Researcher: A tyrosine sits among the aliphatic side chains of a helical patch, beside a short strand, on our target, a TerB family tellurite resistance protein from Cytophagales.

The target sequence is: MKNNPNFNTGLLFITYLLMSSDQEISENELDYLDSVRLDAGINEEEFRAFYNSAFGKSERELYQIGMDAINQCSDTEKVQIFVKLYGMALADEVLRVKEVRFILYATRMADVSMERVIEMANEVGIAVS

The starting 79-residue minibinder is: MTLAEFRRSSKSSEEFARRTGVPLEVVMFLRGILGRRLPDVELSEAGLRELYLLLMTRPDNFEISVEQLREMLERFRNQ

In silico complex, binder last:
Amino acid sequence: MKNNPNFNTGLLFITYLLMSSDQEISENELDYLDSVRLDAGINEEEFRAFYNSAFGKSERELYQIGMDAINQCSDTEKVQIFVKLYGMALADEVLRVKEVRFILYATRMADVSMERVIEMANEVGIAVS
Amino acid sequence: MTLAEFRRSSKSSEEFARRTGVPLEVVMFLRGILGRRLPDVELSEAGLRELYLLLMTRPDNFEISVEQLREMLERFRNQ
Repeated sequence: MKNNPNFNTGLLFITYLLMSSDQEISENELDYLDSVRLDAGINEEEFRAFYNSAFGKSERELYQIGMDAINQCSDTEKVQIFVKLYGMALADEVLRVKEVRFILYATRMADVSMERVIEMANEVGIAVS
Repeated sequence: MTLAEFRRSSKSSEEFARRTGVPLEVVMFLRGILGRRLPDVELSEAGLRELYLLLMTRPDNFEISVEQLREMLERFRNQ
């Protein structure tokens, strides 16, 4: 069963944007992106097509593509995306200001309930790992 | 109240937002993040305000380790 294309686009482009804005994507960040797509059920062919599309785009272009897709998702799909973005912000031993600011801004722009994001994160156990 | 306890309570987030002036959505977001990494750390109003200020004013490339966060929050607990 395949996800809504808007869900895949929103998740992948916004996650990629956050990683590419670190000036350089680390191997650990690439491994995390791969885990995100695997968890979302996005196969290797879809992932490679996404990466080829996203590579070389400006931050503005990546943001626009990702957020346009997110804003066409259902409320539940939006919450699922932001739970995964939130998991990315907690993936290592540092808190990065740019990532946190971005997630806060994106949450507001997508009109996503942070209360629902926290509730879903607790229900699926992402918050505890 | 520990961050783990705070993370599990939406009512305490509303109270903290009201008392600190930090937007509720920011309190809830920080609660979710910090509650996972620092479950044994007590969150004060001063600590919350300082963390919010850090998030709103530092340069984009600023990073803070989980251990440095612990030290900061523990320092502000006594204020």

How do they meet?

Modeller: The binder's second helix covers that tyrosine, Tyr86, while its strand and flanking residues pair with the target's backbone around Leu95. All structures and binding effects here are computed, presumably reasonable guesses rather than measurements.

Researcher: Binder loop residue Asp60 touches target Lys98 and forms a salt bridge with Arg101. What does Asp60Asn do?

Modeller: Predicted binding is about the same, so the starting design remains the incumbent. Asn60 hydrogen-bonds to target Arg101 and the Lys98 backbone, which may offset the lost charge pair.

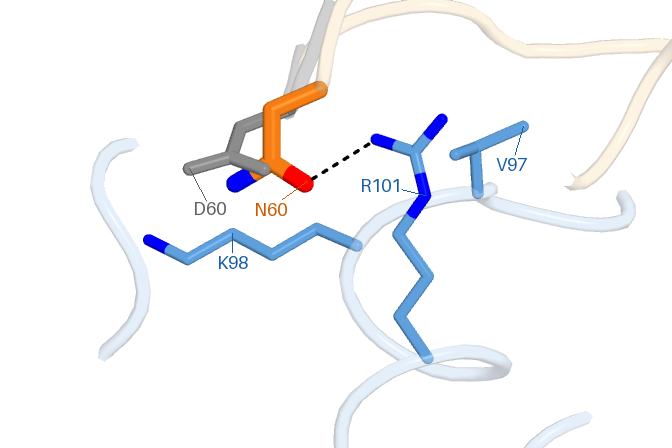
Asp60Asn, with the old side chain gray, the new one orange, and target Val97, Lys98 and Arg101 blue. Here and below, any dashes link polar atoms that lie close in one sampled model; only those that persist from model to model count as bonds in the text.

Researcher: And Phe6Lys with Glu63Tyr? Phe6, in the first helix, has no steady target contact; Glu63, on the strand, salt-bridges target Arg96.

Modeller: This mutant outperforms in silico and becomes the incumbent. Tyr63 lies against target Val94 and Arg96, Lys6 finds no steady partner, and binder Asp60 gains a backbone bond to target Lys98. The pairing may be snugger, but neither mutation can be credited alone.

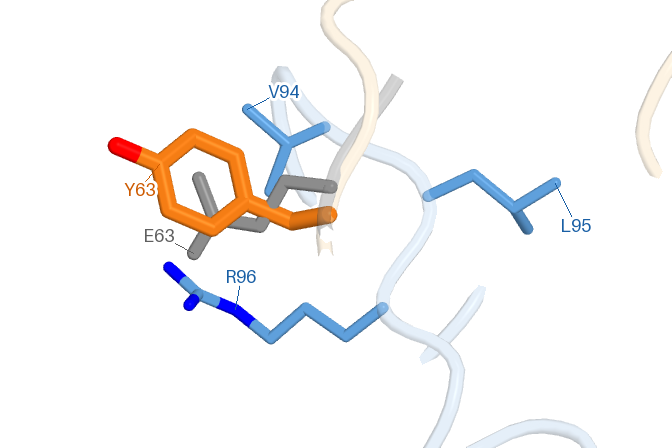
Glu63Tyr beside target Val94, Leu95 and Arg96.

Researcher: Glu25, in the second helix, now touches only target Met114. What about Glu25Asp?

Modeller: It is predicted to improve binding and is carried forward. Asp25 keeps that contact and recovers the starting design's salt bridge to target Arg108, while binder Gly32 and Ile33 gain contacts with target Tyr86. The shorter acid probably seats the helix better.

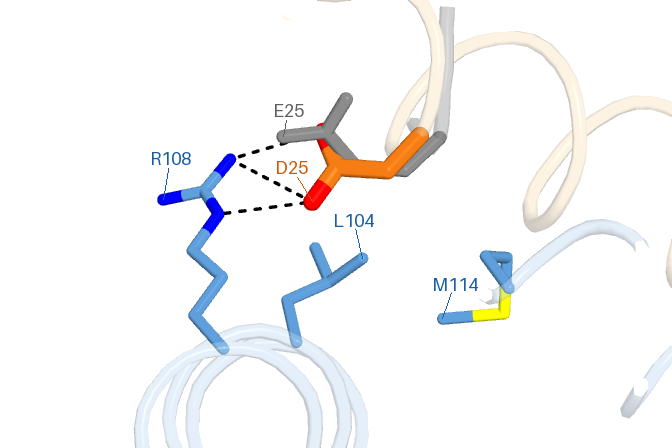
Glu25Asp with target Leu104, Arg108 and Met114.

Researcher: Leu54Ile changes a third-helix residue that grazes target Val97.

Modeller: The mutant ties in silico, and the incumbent stays. Ile54 only brushes target Val97 and Arg101, so its branching probably matters little.

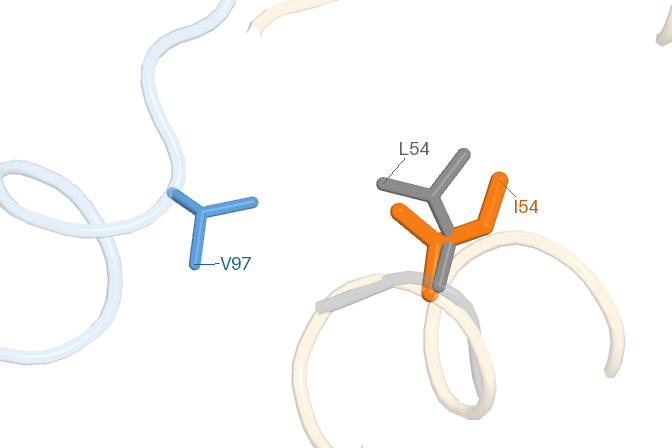
Leu54Ile near target Val97.

Researcher: What of Arg7Lys, in the first helix? Arg7 has no lasting target contact in the incumbent.

Modeller: Predicted binding hardly moves, so Arg7 stays. Lysine also lacks a partner, and presumably just preserves the surface charge.

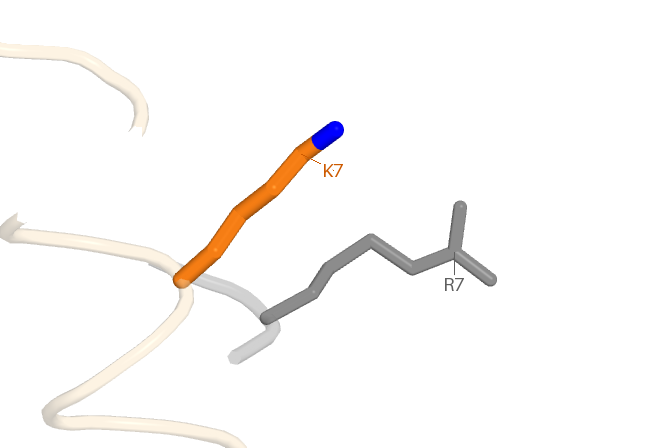
Arg7Lys, with the old binder laid onto the new pose.

Researcher: Take Phe29Val with Leu69Trp. Phe29, in the second helix, nestles among target Tyr86, Val100, Ile103, Leu104 and Met114; Leu69, in the fourth, skims target Leu95.

Modeller: The pair underperforms in silico and is dropped. Trp69 rests on target Leu95, but Val29 reaches only Leu104 and Met114, and binder Gly32 and Ile33 lose their hold on target Tyr86. Valine is probably too small for this hydrophobic patch, though tryptophan may share the blame.

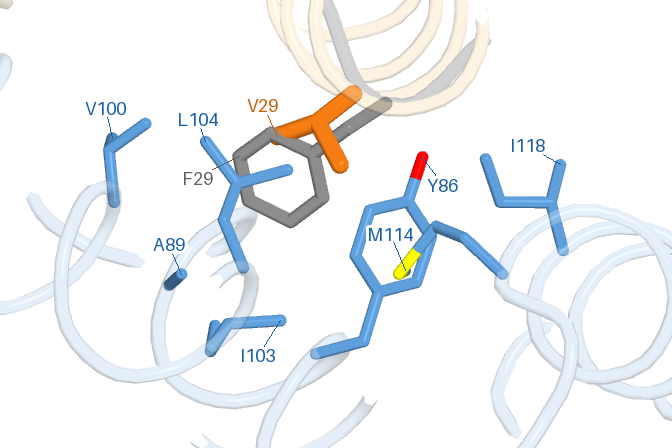
Phe29Val amid target Tyr86, Val100, Ile103, Leu104 and Met114.

Researcher: Nearby, binder Val26 rests on target Leu104. How does Val26Phe fare?

Modeller: It is predicted to impair binding, so valine stays. Phe26 touches target Val100 as well as Leu104, and other contacts appear elsewhere. These gains don't explain the result; the ring may crowd the helix.

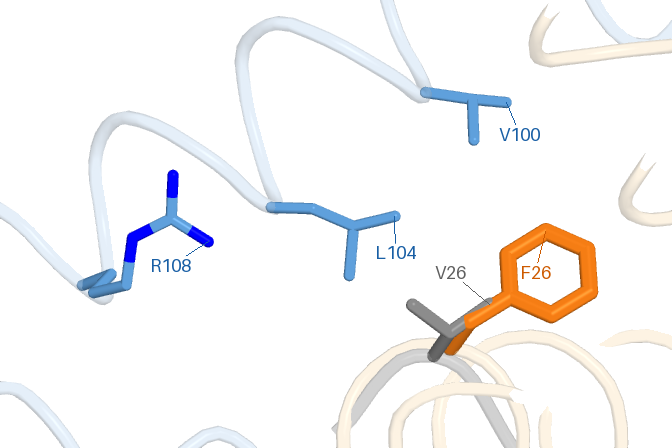
Val26Phe with target Val100, Leu104 and Arg108.

Researcher: And Ile33Leu? Further along that helix, Ile33 touches target Tyr86 and Leu90, with its backbone hydrogen-bonded to Tyr86.

Modeller: It matches the incumbent in silico and isn't adopted. Leu33 keeps the hydrogen bond but leans on target Leu90 and Leu95, apparently an even hydrophobic trade.

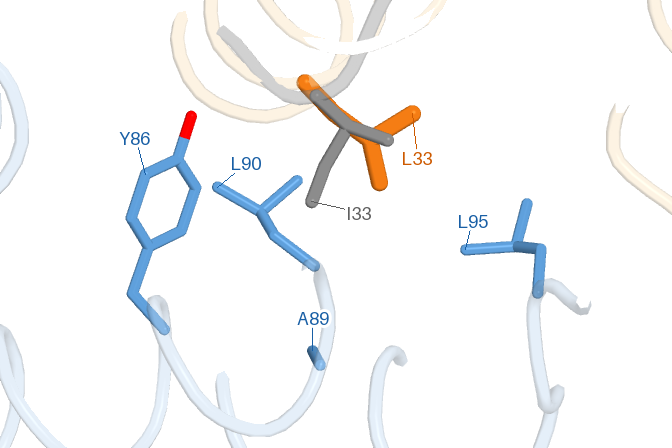
Ile33Leu with target Tyr86, Leu90 and Leu95.

Researcher: Consider Asp25Gln with Pro59Val. Asp25 engages target Arg108 and Met114; loop residue Pro59 just reaches target Val97 and Arg101.

Modeller: Together they are predicted to impair binding severely, and both are discarded. Gln25 hydrogen-bonds to the target's Leu104 backbone and touches Arg108 without a salt bridge, while Val59 stays peripheral. Losing the charge is a likely cause, but removing proline could also loosen the loop.

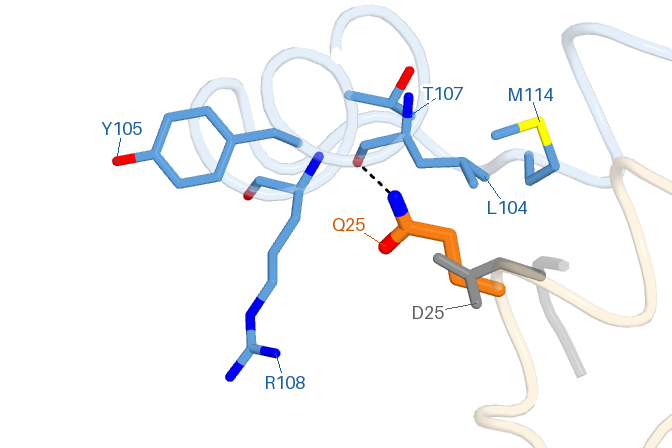
Asp25Gln with target Leu104, Arg108 and Met114.

Researcher: What about Arg37Met with Ile64Glu? Arg37, in the second helix, salt-bridges target Glu93, bonds to the Leu90 and Asp92 backbones, and touches Leu90 and Val128. Binder strand residue Ile64 meets target Leu95 through both backbone and side chain.

Modeller: This mutant underperforms badly in silico and is set aside. Met37 merely rests on target Leu90 and Glu93. Glu64 loses target Leu95, and binder Asp60 and Phe62 lose their backbone pairing. A charge facing leucine plausibly peels the strand away, though that mutation isn't isolated.

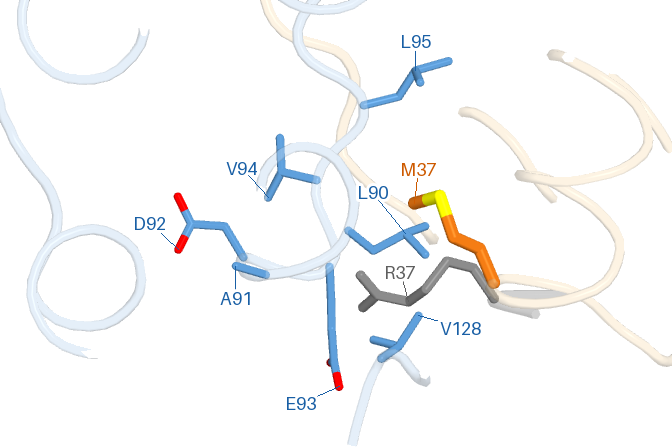
Arg37Met with target Leu90, Asp92, Glu93 and Val128.

Researcher: And Asp25Glu with Val66Tyr? Asp25 pairs with target Arg108; Val66, in the fourth helix, touches target Glu93 and shares a backbone bond with it.

Modeller: The pair is predicted to impair binding greatly, so the incumbent stands. The binder can't be placed reliably, leaving no contacts to interpret. Earlier designs accommodate Glu25, which casts suspicion on the bulky tyrosine or the combination.

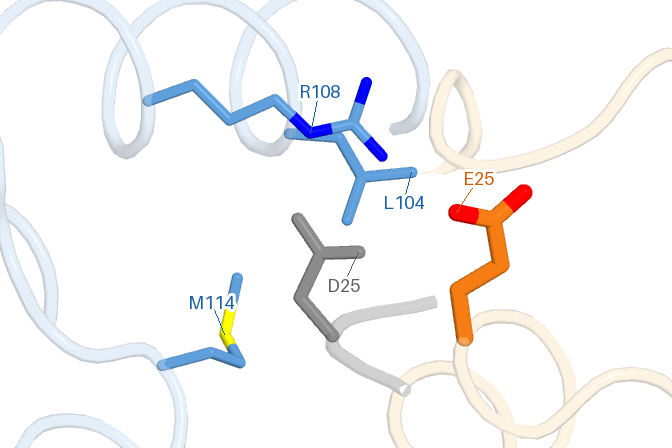
Asp25Glu laid onto the earlier pose, with target Leu104, Arg108 and Met114.

Researcher: Phe29Met comes with Arg36Phe. Phe29 fills the hydrophobic patch; Arg36, on the same helix, touches target Leu90 and Ile126 and bonds to the latter's backbone.

Modeller: Modelled binding is essentially unchanged, and neither is kept. Met29 reaches the same target residues as phenylalanine, suggesting that nonpolar reach matters more than aromaticity. Phe36 lies against target Leu90, Ala127 and Val128.

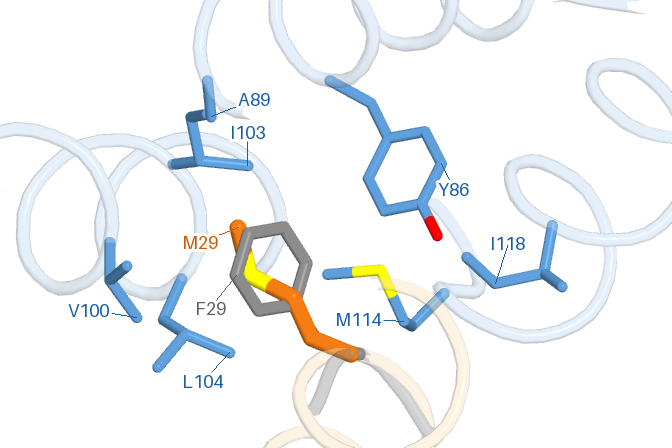
Phe29Met amid target Tyr86, Val100, Ile103, Leu104 and Met114.

Researcher: How about Arg36His with Ile64Leu? Again, Arg36 meets target Leu90 and Ile126, and binder Ile64 meets target Leu95.

Modeller: They draw level in silico, leaving the incumbent in place. His36 touches target Leu90 and Ala127. Leu64 keeps the backbone bond to target Leu95 while binder Leu69 takes over the packing, which may compensate.

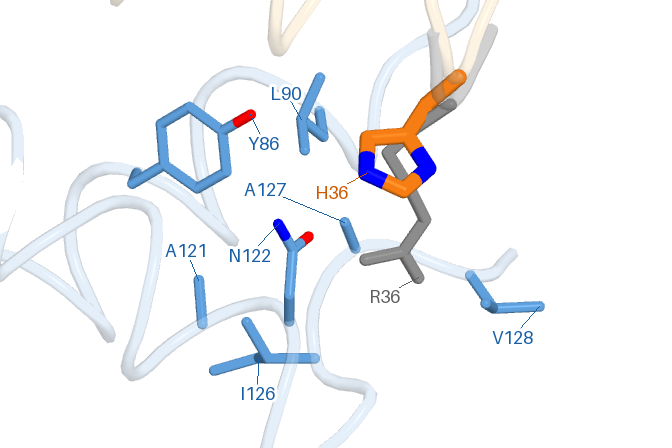
Arg36His with target Leu90, Ile126 and Ala127.

Researcher: Met1Gln alters the binder's N-terminus, which has no steady target partner.

Modeller: No appreciable change in binding is predicted, and Met1 stays. Gln1 likewise seems to lie outside the interface.

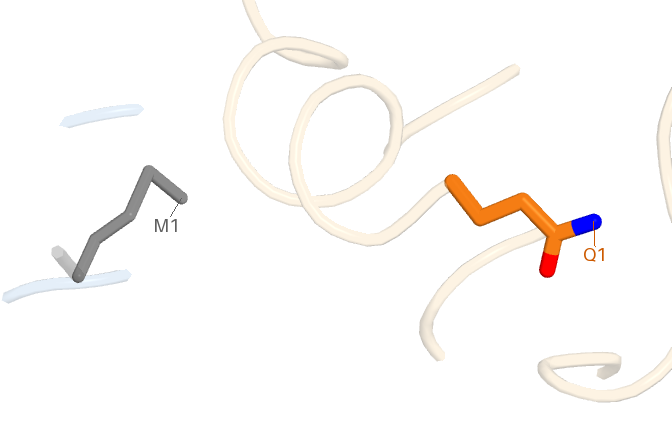
Met1Gln, with the old binder laid onto the new pose.

Researcher: And Arg37Ala with Tyr63Glu? Arg37 has its polar network around target Glu93; binder Tyr63 covers target Val94 and Arg96.

Modeller: The mutant outperforms in silico and takes over as incumbent. Ala37 touches only target Leu90, and binder Arg36 gains a bond to the target's Ala89 backbone. Glu63 keeps tyrosine's partners and restores the salt bridge to target Arg96. Arg37's network appears dispensable here, though either mutation could supply the gain.

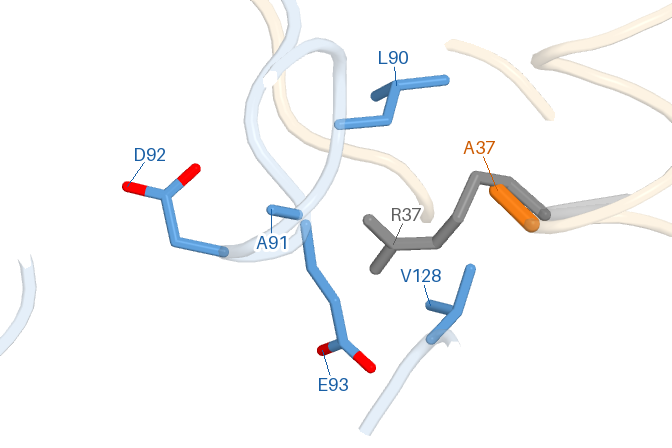
Arg37Ala with target Leu90, Asp92, Glu93 and Val128.

Researcher: Gly32, in the second helix, hydrogen-bonds through its backbone to target Tyr86. What does Gly32Phe do?

Modeller: Predicted binding is comparable, so glycine stays. The ring reaches target Tyr86, Ile118 and Ala121, but binder Val26 and Ile33 lose packing, perhaps cancelling the benefit.

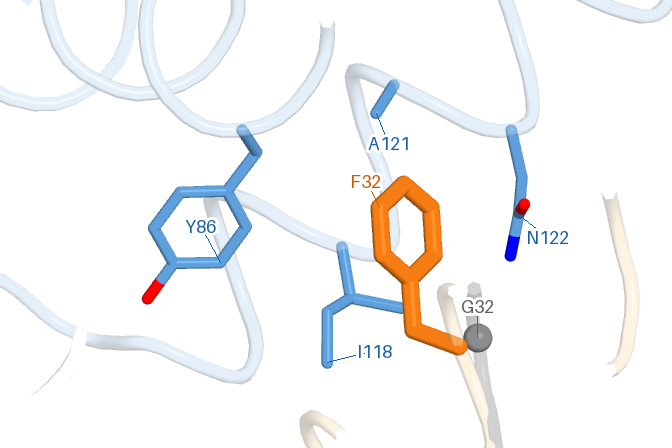
Gly32Phe with target Tyr86, Ile118 and Ala121.

Researcher: Which design is best overall?

Modeller: The one carrying Phe6Lys, Glu25Asp and Arg37Ala, with position 63 back to glutamate. It far outperforms the start in silico, with a confidently predicted interface.

Its sequence is: MTLAEKRRSSKSSEEFARRTGVPLDVVMFLRGILGRALPDVELSEAGLRELYLLLMTRPDNFEISVEQLREMLERFRNQ

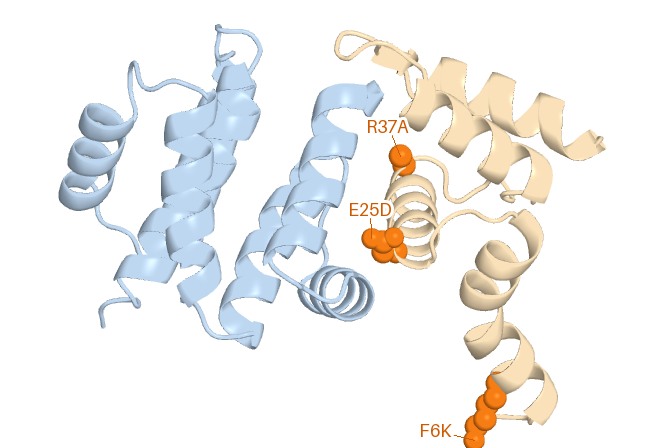
The final complex, with the target pale blue, the binder pale orange, and side chains differing from the start as orange spheres.

Researcher: What does this target want from a binder?

Modeller: The predictions favor a large hydrophobic residue at binder position 29, phenylalanine or methionine, on the patch between target Tyr86 and Met114. Around it they favor valine at 26, isoleucine or leucine at 33, and aspartate at 25 facing target Arg108. Binder position 36 seems tolerant, and alanine suffices at 37.

They also favor intact backbone pairing from binder positions 60, 62, 64 and 66, with an aliphatic side chain at 64 beside target Leu95 and glutamate or tyrosine at 63 over target Arg96. They argue against phenylalanine at 26 and, less certainly because these mutations come paired, against shrinking 29, neutralizing 25, charging 64 or enlarging 66.